User: What surface does this nanobody cover on its target, a YlxR family protein from an unclassified Eggerthella?

Target: MEKRTKQRTCIECRKACQKGELIRIVRTPDGQVEYDPSGKANGRGAYLCSLACLEKALQTHKLDKALRMKVNEEDNERIAQEVMSAVLD

Starting nanobody: QVQLAESGGGLVQPGGSLRLSCSASGGLYAVNLLGWYRQAPGKQRELVASISSKSRGNTNYADSVKGRFTISRDNVEKRVYLEMNNLKPEDTAVYYCNARGFVSEYWGQGTQVTVSS

In silico complex, binder last:
Amino acid sequence: MEKRTKQRTCIECRKACQKGELIRIVRTPDGQVEYDPSGKANGRGAYLCSLACLEKALQTHKLDKALRMKVNEEDNERIAQEVMSAVLD
Amino acid sequence: QVQLAESGGGLVQPGGSLRLSCSASGGLYAVNLLGWYRQAPGKQRELVASISSKSRGNTNYADSVKGRFTISRDNVEKRVYLEMNNLKPEDTAVYYCNARGFVSEYWGQGTQVTVSS
């Protein structure tokens, strides 16, 4: 069963969208930041409605507040590469 | 704001060498391609060299510059370089740094390279 009926707000543009349509970045319980393509990873999620919103959110450091942690430049770069690789699939 | 800044242009005699540098600021992430383009007066902007952002750093060159120009990057300093050797008058152009992110394409302001006696 898909969870596409639940809604989340994009941290960049503030648009509400169905959860399955969003890019999820997660702070896992062990404090790691990663891209969650499944939408099911445990942890605090931040949602972006598009690659454009993700690009802008990374540039303006909006993940820090959304995940309640310092997201360093290495994490930002890795997250960006993970999402880019997934888009190419 | 992502900004690209070129440097290293100038006037040089035929057979000479120049090294162009491009620096990126403003949080440039997920860049899949970095490149140098050039545009001579009255001509279309053309690709000179590109380098992949992936760890292997695959390169591509215009036929007219193969063996004379070398593109490279420095991820620590967040710079891309173009080494130009054995310069010819037909290399005279404004050279632009280019980067492609997720959805955006970024250009520098350009640096003039003039190859003349």

Expert: It covers a mostly helical patch, where the target's nonpolar L51, L58, A80 and M84 lie among the polar E55, Q59, E73 and E77. The binder's CDR1 and CDR3 loops make most of the contacts. All structures and binding effects here are computed predictions, not measurements. Numbering runs sequentially along each chain, without an antibody scheme, and each round builds on the best design so far, the reference.

User: Characterise the binding outcome of G27A with V103T.

Expert: Predicted binding is impaired. In the reference, binder G27 grazes target Q59, and V103 in CDR3 rests against target L51 and A52. The variant has no reliable pose. Threonine's hydroxyl may suit that nonpolar spot poorly, but either substitution could be responsible.

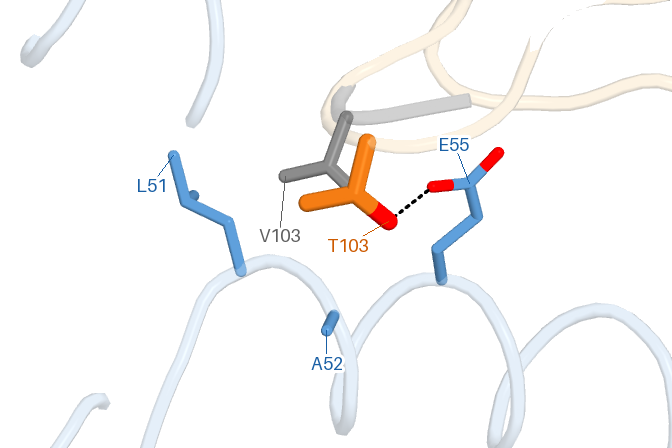
V103T beside target L51, A52 and E55, with the old side chain gray, the new one orange and target residues blue. Throughout, dashed lines are the polar contacts of just the one model drawn; the text counts only contacts that most of the models share.

User: True or false: L28N with S104I weakens binding.

Expert: True, it is predicted to be far weaker. Binder L28 in CDR1 originally brushes target E77, while S104 in CDR3 hydrogen-bonds to target E55. The variant cannot be placed confidently, leaving the cause unclear.

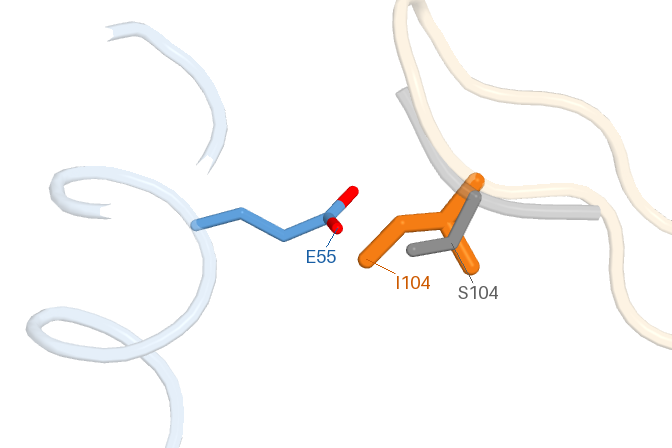
S104I near target E55, with the variant overlaid on the earlier pose.

User: How does K54R with R56P rank against the reference?

Expert: Above it in predicted binding, and both CDR2 substitutions carry forward. Binder K54 only skims target L88, whereas R54 lies against target Q81 and M84. Binder position 56 makes no steady contact either way, and V103 gains a backbone hydrogen bond to target E55. Arginine's reach or proline's stiffening of the loop could be helping.

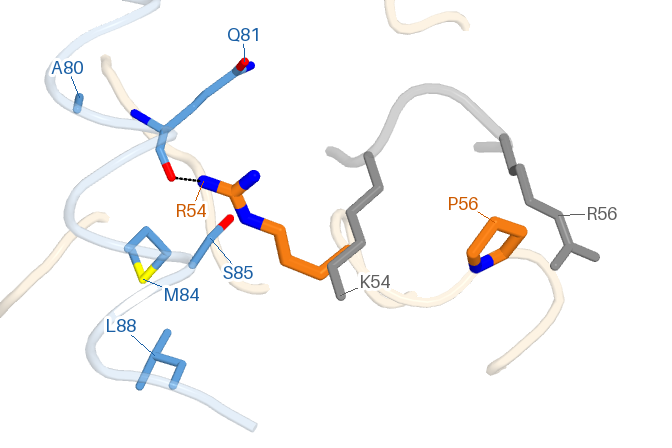
K54R and R56P with target A80, Q81, M84, S85 and L88.

User: What is the binding outcome of F102W?

Expert: Greatly impaired binding is predicted. F102 in CDR3 nestles among target L51, L54, E55, A80, V83 and M84, its backbone hydrogen-bonding to E55. Tryptophan yields no dependable pose, suggesting that its larger ring overfills this mostly hydrophobic pocket.

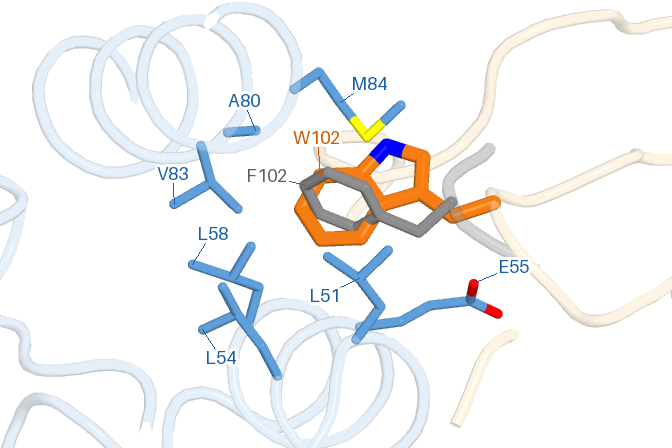
F102W among target L51, L54, E55, L58, A80, V83 and M84.

User: True or false: A30T with N32S makes a weaker binder.

Expert: True, as modelled. In CDR1, A30 contacts target A80 and M84, while T30 instead meets E55 and L58 and hydrogen-bonds to Q59. The shorter S32 keeps target M84 but loses L88. Binder Y29 trades its hydrogen bond to target E73 for one to the L58 backbone, so the loop seems to settle less favorably.

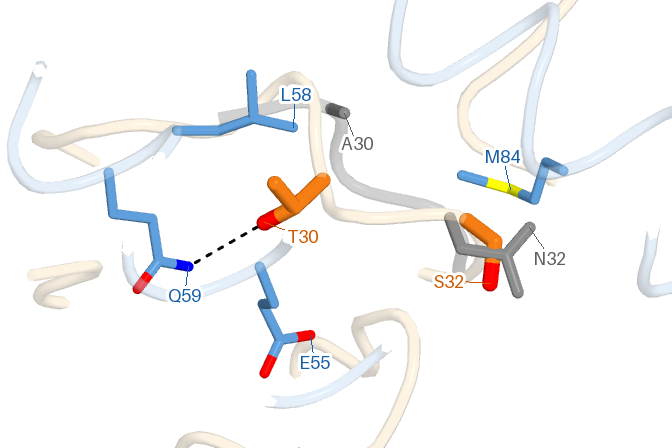
A30T and N32S with target E55, L58, Q59 and M84, the old binder overlaid on the new pose.

User: Where does S104P rank?

Expert: Below the reference in computed binding. Binder S104 hydrogen-bonds to target E55 through both backbone and side chain; proline, lacking an amide hydrogen and a hydroxyl, merely rests against it. Binder F102 also loses its contacts with target L54 and E55. New backbone bonds from binder G27 to target Q59 and binder Y29 to target E55 apparently fail to compensate.

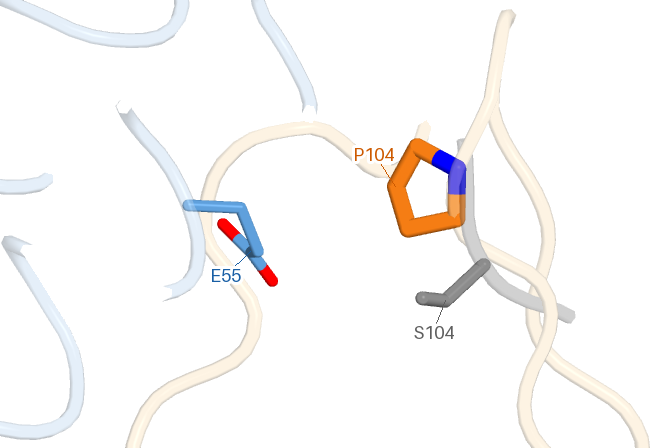
S104P beside target E55.

User: Characterise the effect of G101K with V103A.

Expert: Predicted binding is severely impaired. In the reference's CDR3, G101 lightly touches target E55 and M84, while V103 contacts target L51 and A52 and bonds to E55 through its backbone. No trustworthy pose emerges afterwards. Lysine may crowd the loop, or alanine may offer too little nonpolar surface.

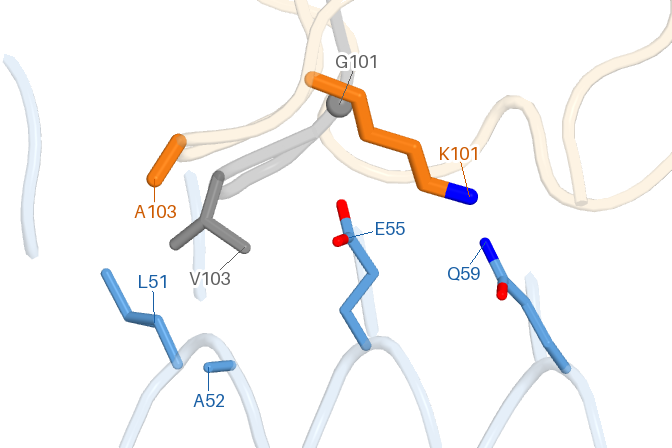
V103A and G101K with target L51, A52, E55 and Q59, the variant overlaid on the earlier pose.

User: True or false: G27N with Y106F weakens binding.

Expert: True, by a large predicted margin. Binder G27 grazes target Q59, and binder Y106 hydrogen-bonds to it. Phenylalanine lacks tyrosine's hydroxyl and asparagine is less flexible than glycine, but the variant's placement is too uncertain to show what matters.

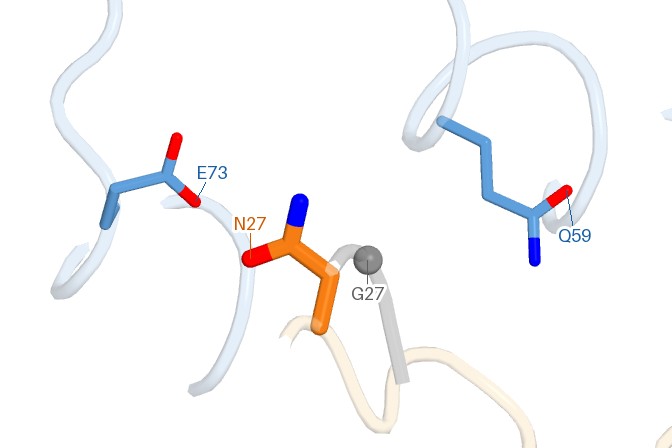
G27N near target Q59 and E73.

User: How does G27R with S104Y rank?

Expert: Below the reference, by prediction. Binder R27 forms a salt bridge with target E73, replacing glycine's faint touch on Q59. Binder Y104 lies against target A52 and E55 without serine's hydrogen bonds, and binder Y106 gains one to E55. Binder Y29 loses its bond to E73, possibly through competition from the arginine.

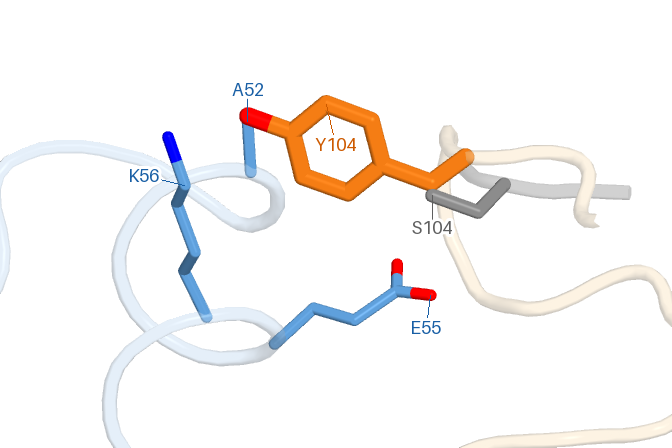
S104Y with target A52, E55 and K56.

User: What is the outcome of S104Y alone?

Expert: Predicted binding improves, making this the reference. Binder Y104 gives up serine's side-chain bond to target E55 but keeps the backbone one, and spreads across target A52, E55 and K56. Binder Y106 again bonds to E55. The ring's broader packing probably helps, and the comparison points to G27R as the previous round's liability.

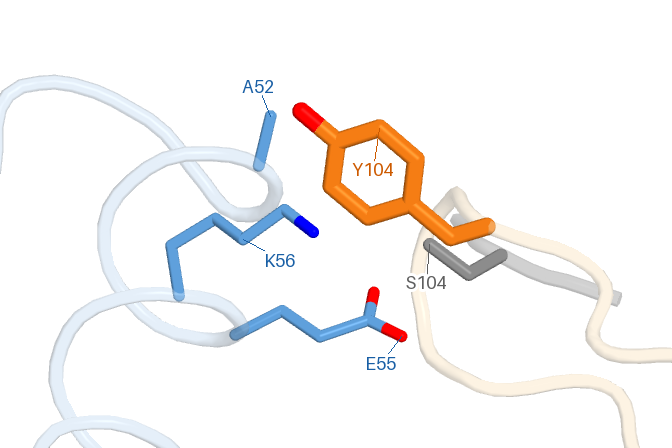
S104Y beside target A52, E55 and K56.

User: True or false: V31T with N32F makes a weaker binder.

Expert: True, a far weaker one is expected. In CDR1, V31 skims target M84, and N32 contacts target M84 and L88. The variant docks differently, with neither new residue in steady contact. Phenylalanine may be too bulky here, though its effect is not isolated.

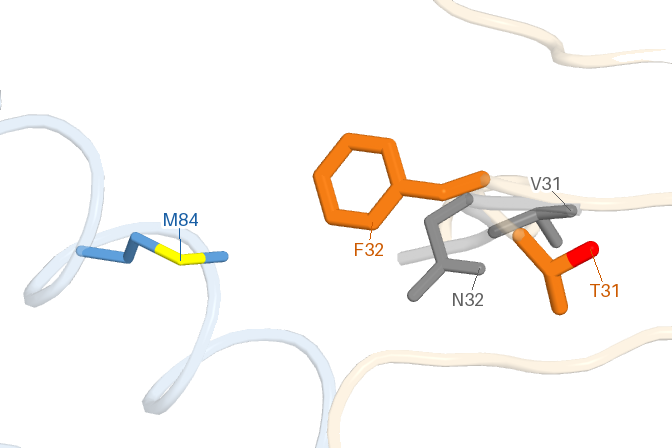
N32F and V31T near target M84, the old binder overlaid on the new pose.

User: Where does Y29A with R54K rank?

Expert: Far below the reference in predicted binding. Binder Y29 lies across target L58, E73, N76 and E77 and hydrogen-bonds to E73, while binder R54 now only brushes target Q81 and S85. Neither replacement holds a contact, and the pose changes. Losing the well-packed ring is the likelier cause, although both substitutions may contribute.

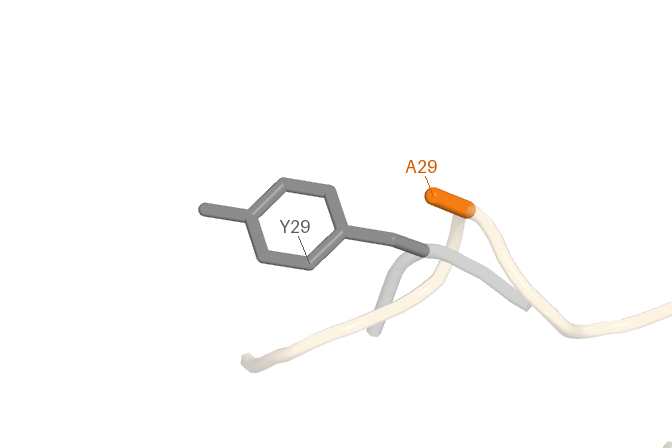
Y29A, with the old binder overlaid on the new pose.

User: Characterise the outcome of R100K.

Expert: Computed binding is essentially unchanged, so the reference stays. Neither side chain at this CDR3 position steadily touches the target, and both are positive, which plausibly explains the tolerance.

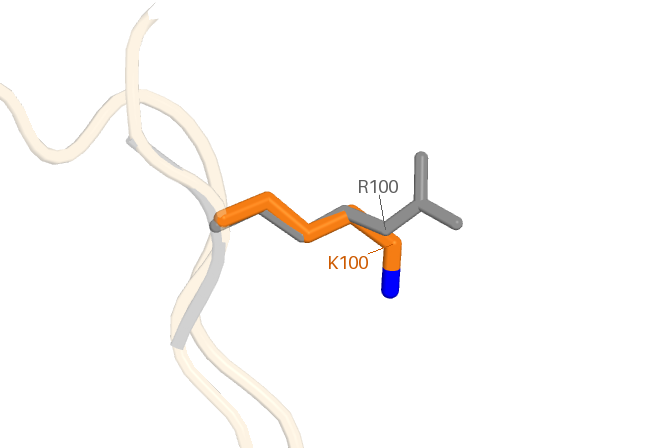
R100K, with no target residue near enough to draw.

User: True or false: L28V with Y29G weakens binding.

Expert: True, predicted binding is much weaker. Binder L28's light touch on target Q59 disappears, as does binder Y29's hold on target L58, E73, N76 and E77, and the nanobody sits differently. This again suggests that the tyrosine anchors CDR1, though L28V may share the blame.

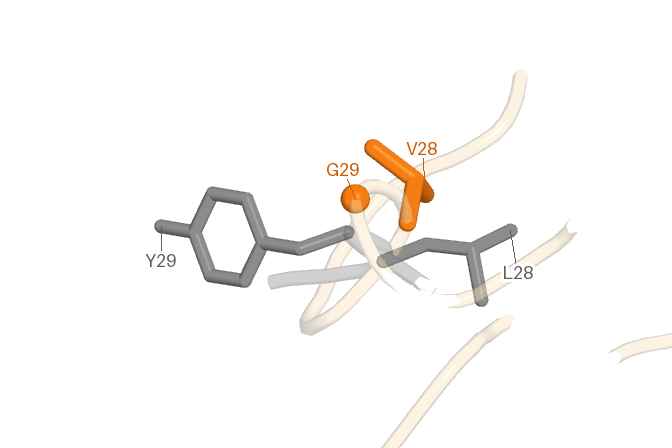
Y29G and L28V, with the old binder overlaid on the new pose.

User: How does Y29R with F102R rank?

Expert: Far below the reference in modelled binding. The binder loses both the Y29 ring against target L58 and E73 and the F102 ring in the pocket around target L51 and M84, and no convincing pose results. Burying a charge in that pocket is probably costly, but the two effects cannot be separated.

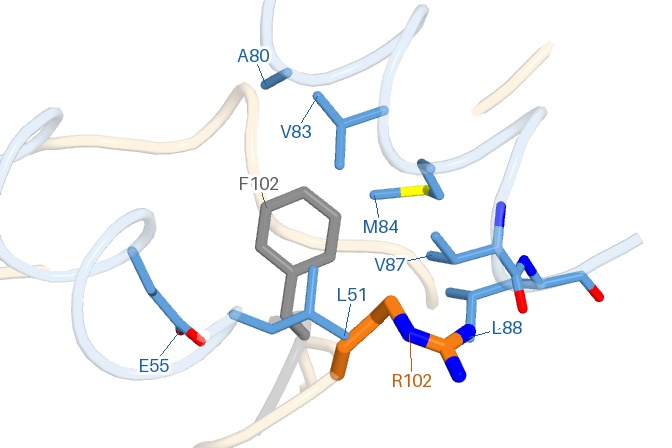
F102R with target L51, E55, A80, V83, M84, V87 and L88, the variant overlaid on the earlier pose.

User: What is the outcome of R100K with Y106E?

Expert: Predicted binding improves, and both carry forward. Binder Y106's hydrogen bonds to target E55 and Q59 vanish, and neither K100 nor E106 steadily touches the target. Elsewhere, binder Y29 gains backbone bonds to target Q59 and Q81, and binder F102 exchanges target L54 for A52. Binder V2 and N32 lose target Q59 and M84, respectively. Since R100K alone is neutral, Y106E or the pairing seems responsible, perhaps by reseating the loops; direct contacts do not explain it.

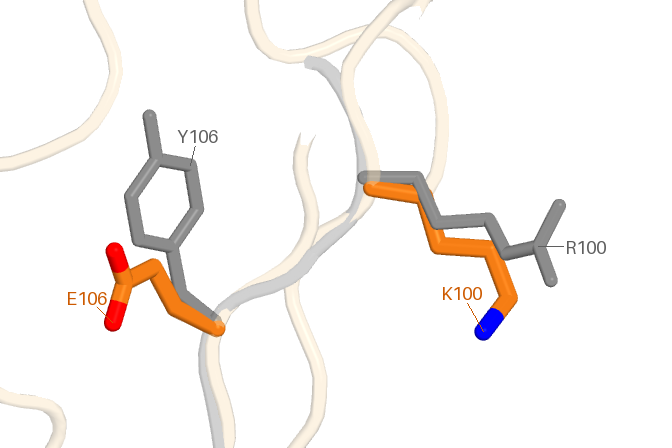
Y106E and R100K, with the old binder overlaid on the new pose.

User: True or false: L28S with Y104H makes a weaker binder.

Expert: True, far weaker by prediction. Binder L28 grazes target E55 and Q59, while binder Y104 rests on target E55, K56 and Q59. The variant finds no reliable placement. Histidine may cover that surface less well, or leucine may be supporting the shape of CDR1.

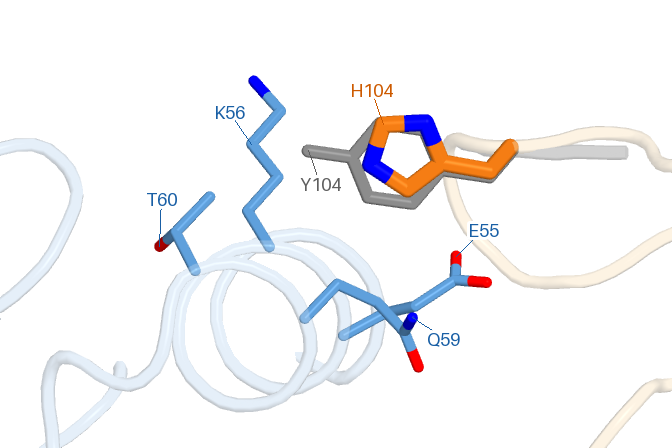
Y104H with target E55, K56, Q59 and T60, the variant overlaid on the earlier pose.

User: Which design is best overall?

Expert: The one carrying K54R, R56P, R100K, S104Y and Y106E, which has a confidently modelled interface and is predicted to bind far better than the start.

Its sequence: QVQLAESGGGLVQPGGSLRLSCSASGGLYAVNLLGWYRQAPGKQRELVASISSRSPGNTNYADSVKGRFTISRDNVEKRVYLEMNNLKPEDTAVYYCNAKGFVYEEWGQGTQVTVSS

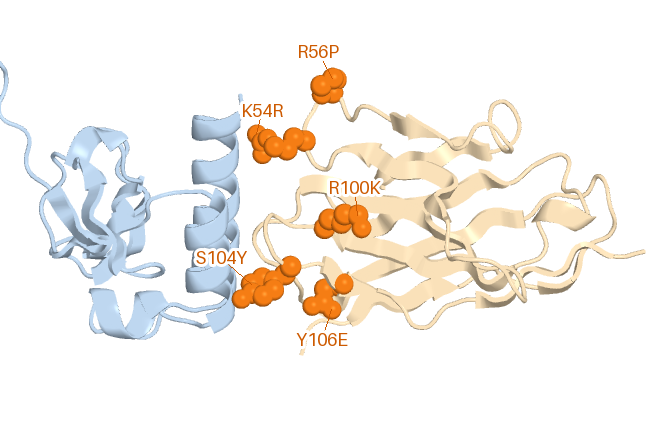
The whole final complex, with the target pale blue, the binder pale orange and side chains that differ from the start as orange spheres.

User: What does this target want from a binder?

Expert: The predictions favor two aromatic anchors. Binder F102 fits against target L51, A52, M84 and L88, and binder Y29 spans target L58, Q59, E73, N76 and E77. Next to the phenylalanine, they favor a compact nonpolar V103 on target A52 and K56, with the backbones of both binder residues bonding to target E55. Tyrosine at binder position 104 adds broad packing over target E55, K56 and Q59.

Positive side chains appear to suit the acidic edges: binder R54 lies on target M84 and L88 and pairs with D89, while framework K78 pairs with target E77. Binder P56, K100 and E106 come from favorable pairs of substitutions, and any benefit from them looks indirect.

The predictions disfavor tryptophan at binder position 102, proline at 104 and arginine at 27. With less certainty, because those substitutions come in pairs, they also argue against removing Y29, changing L28 or residues 30 to 32 in CDR1, putting a positive charge at 101 or 102, and making V103 smaller or more polar.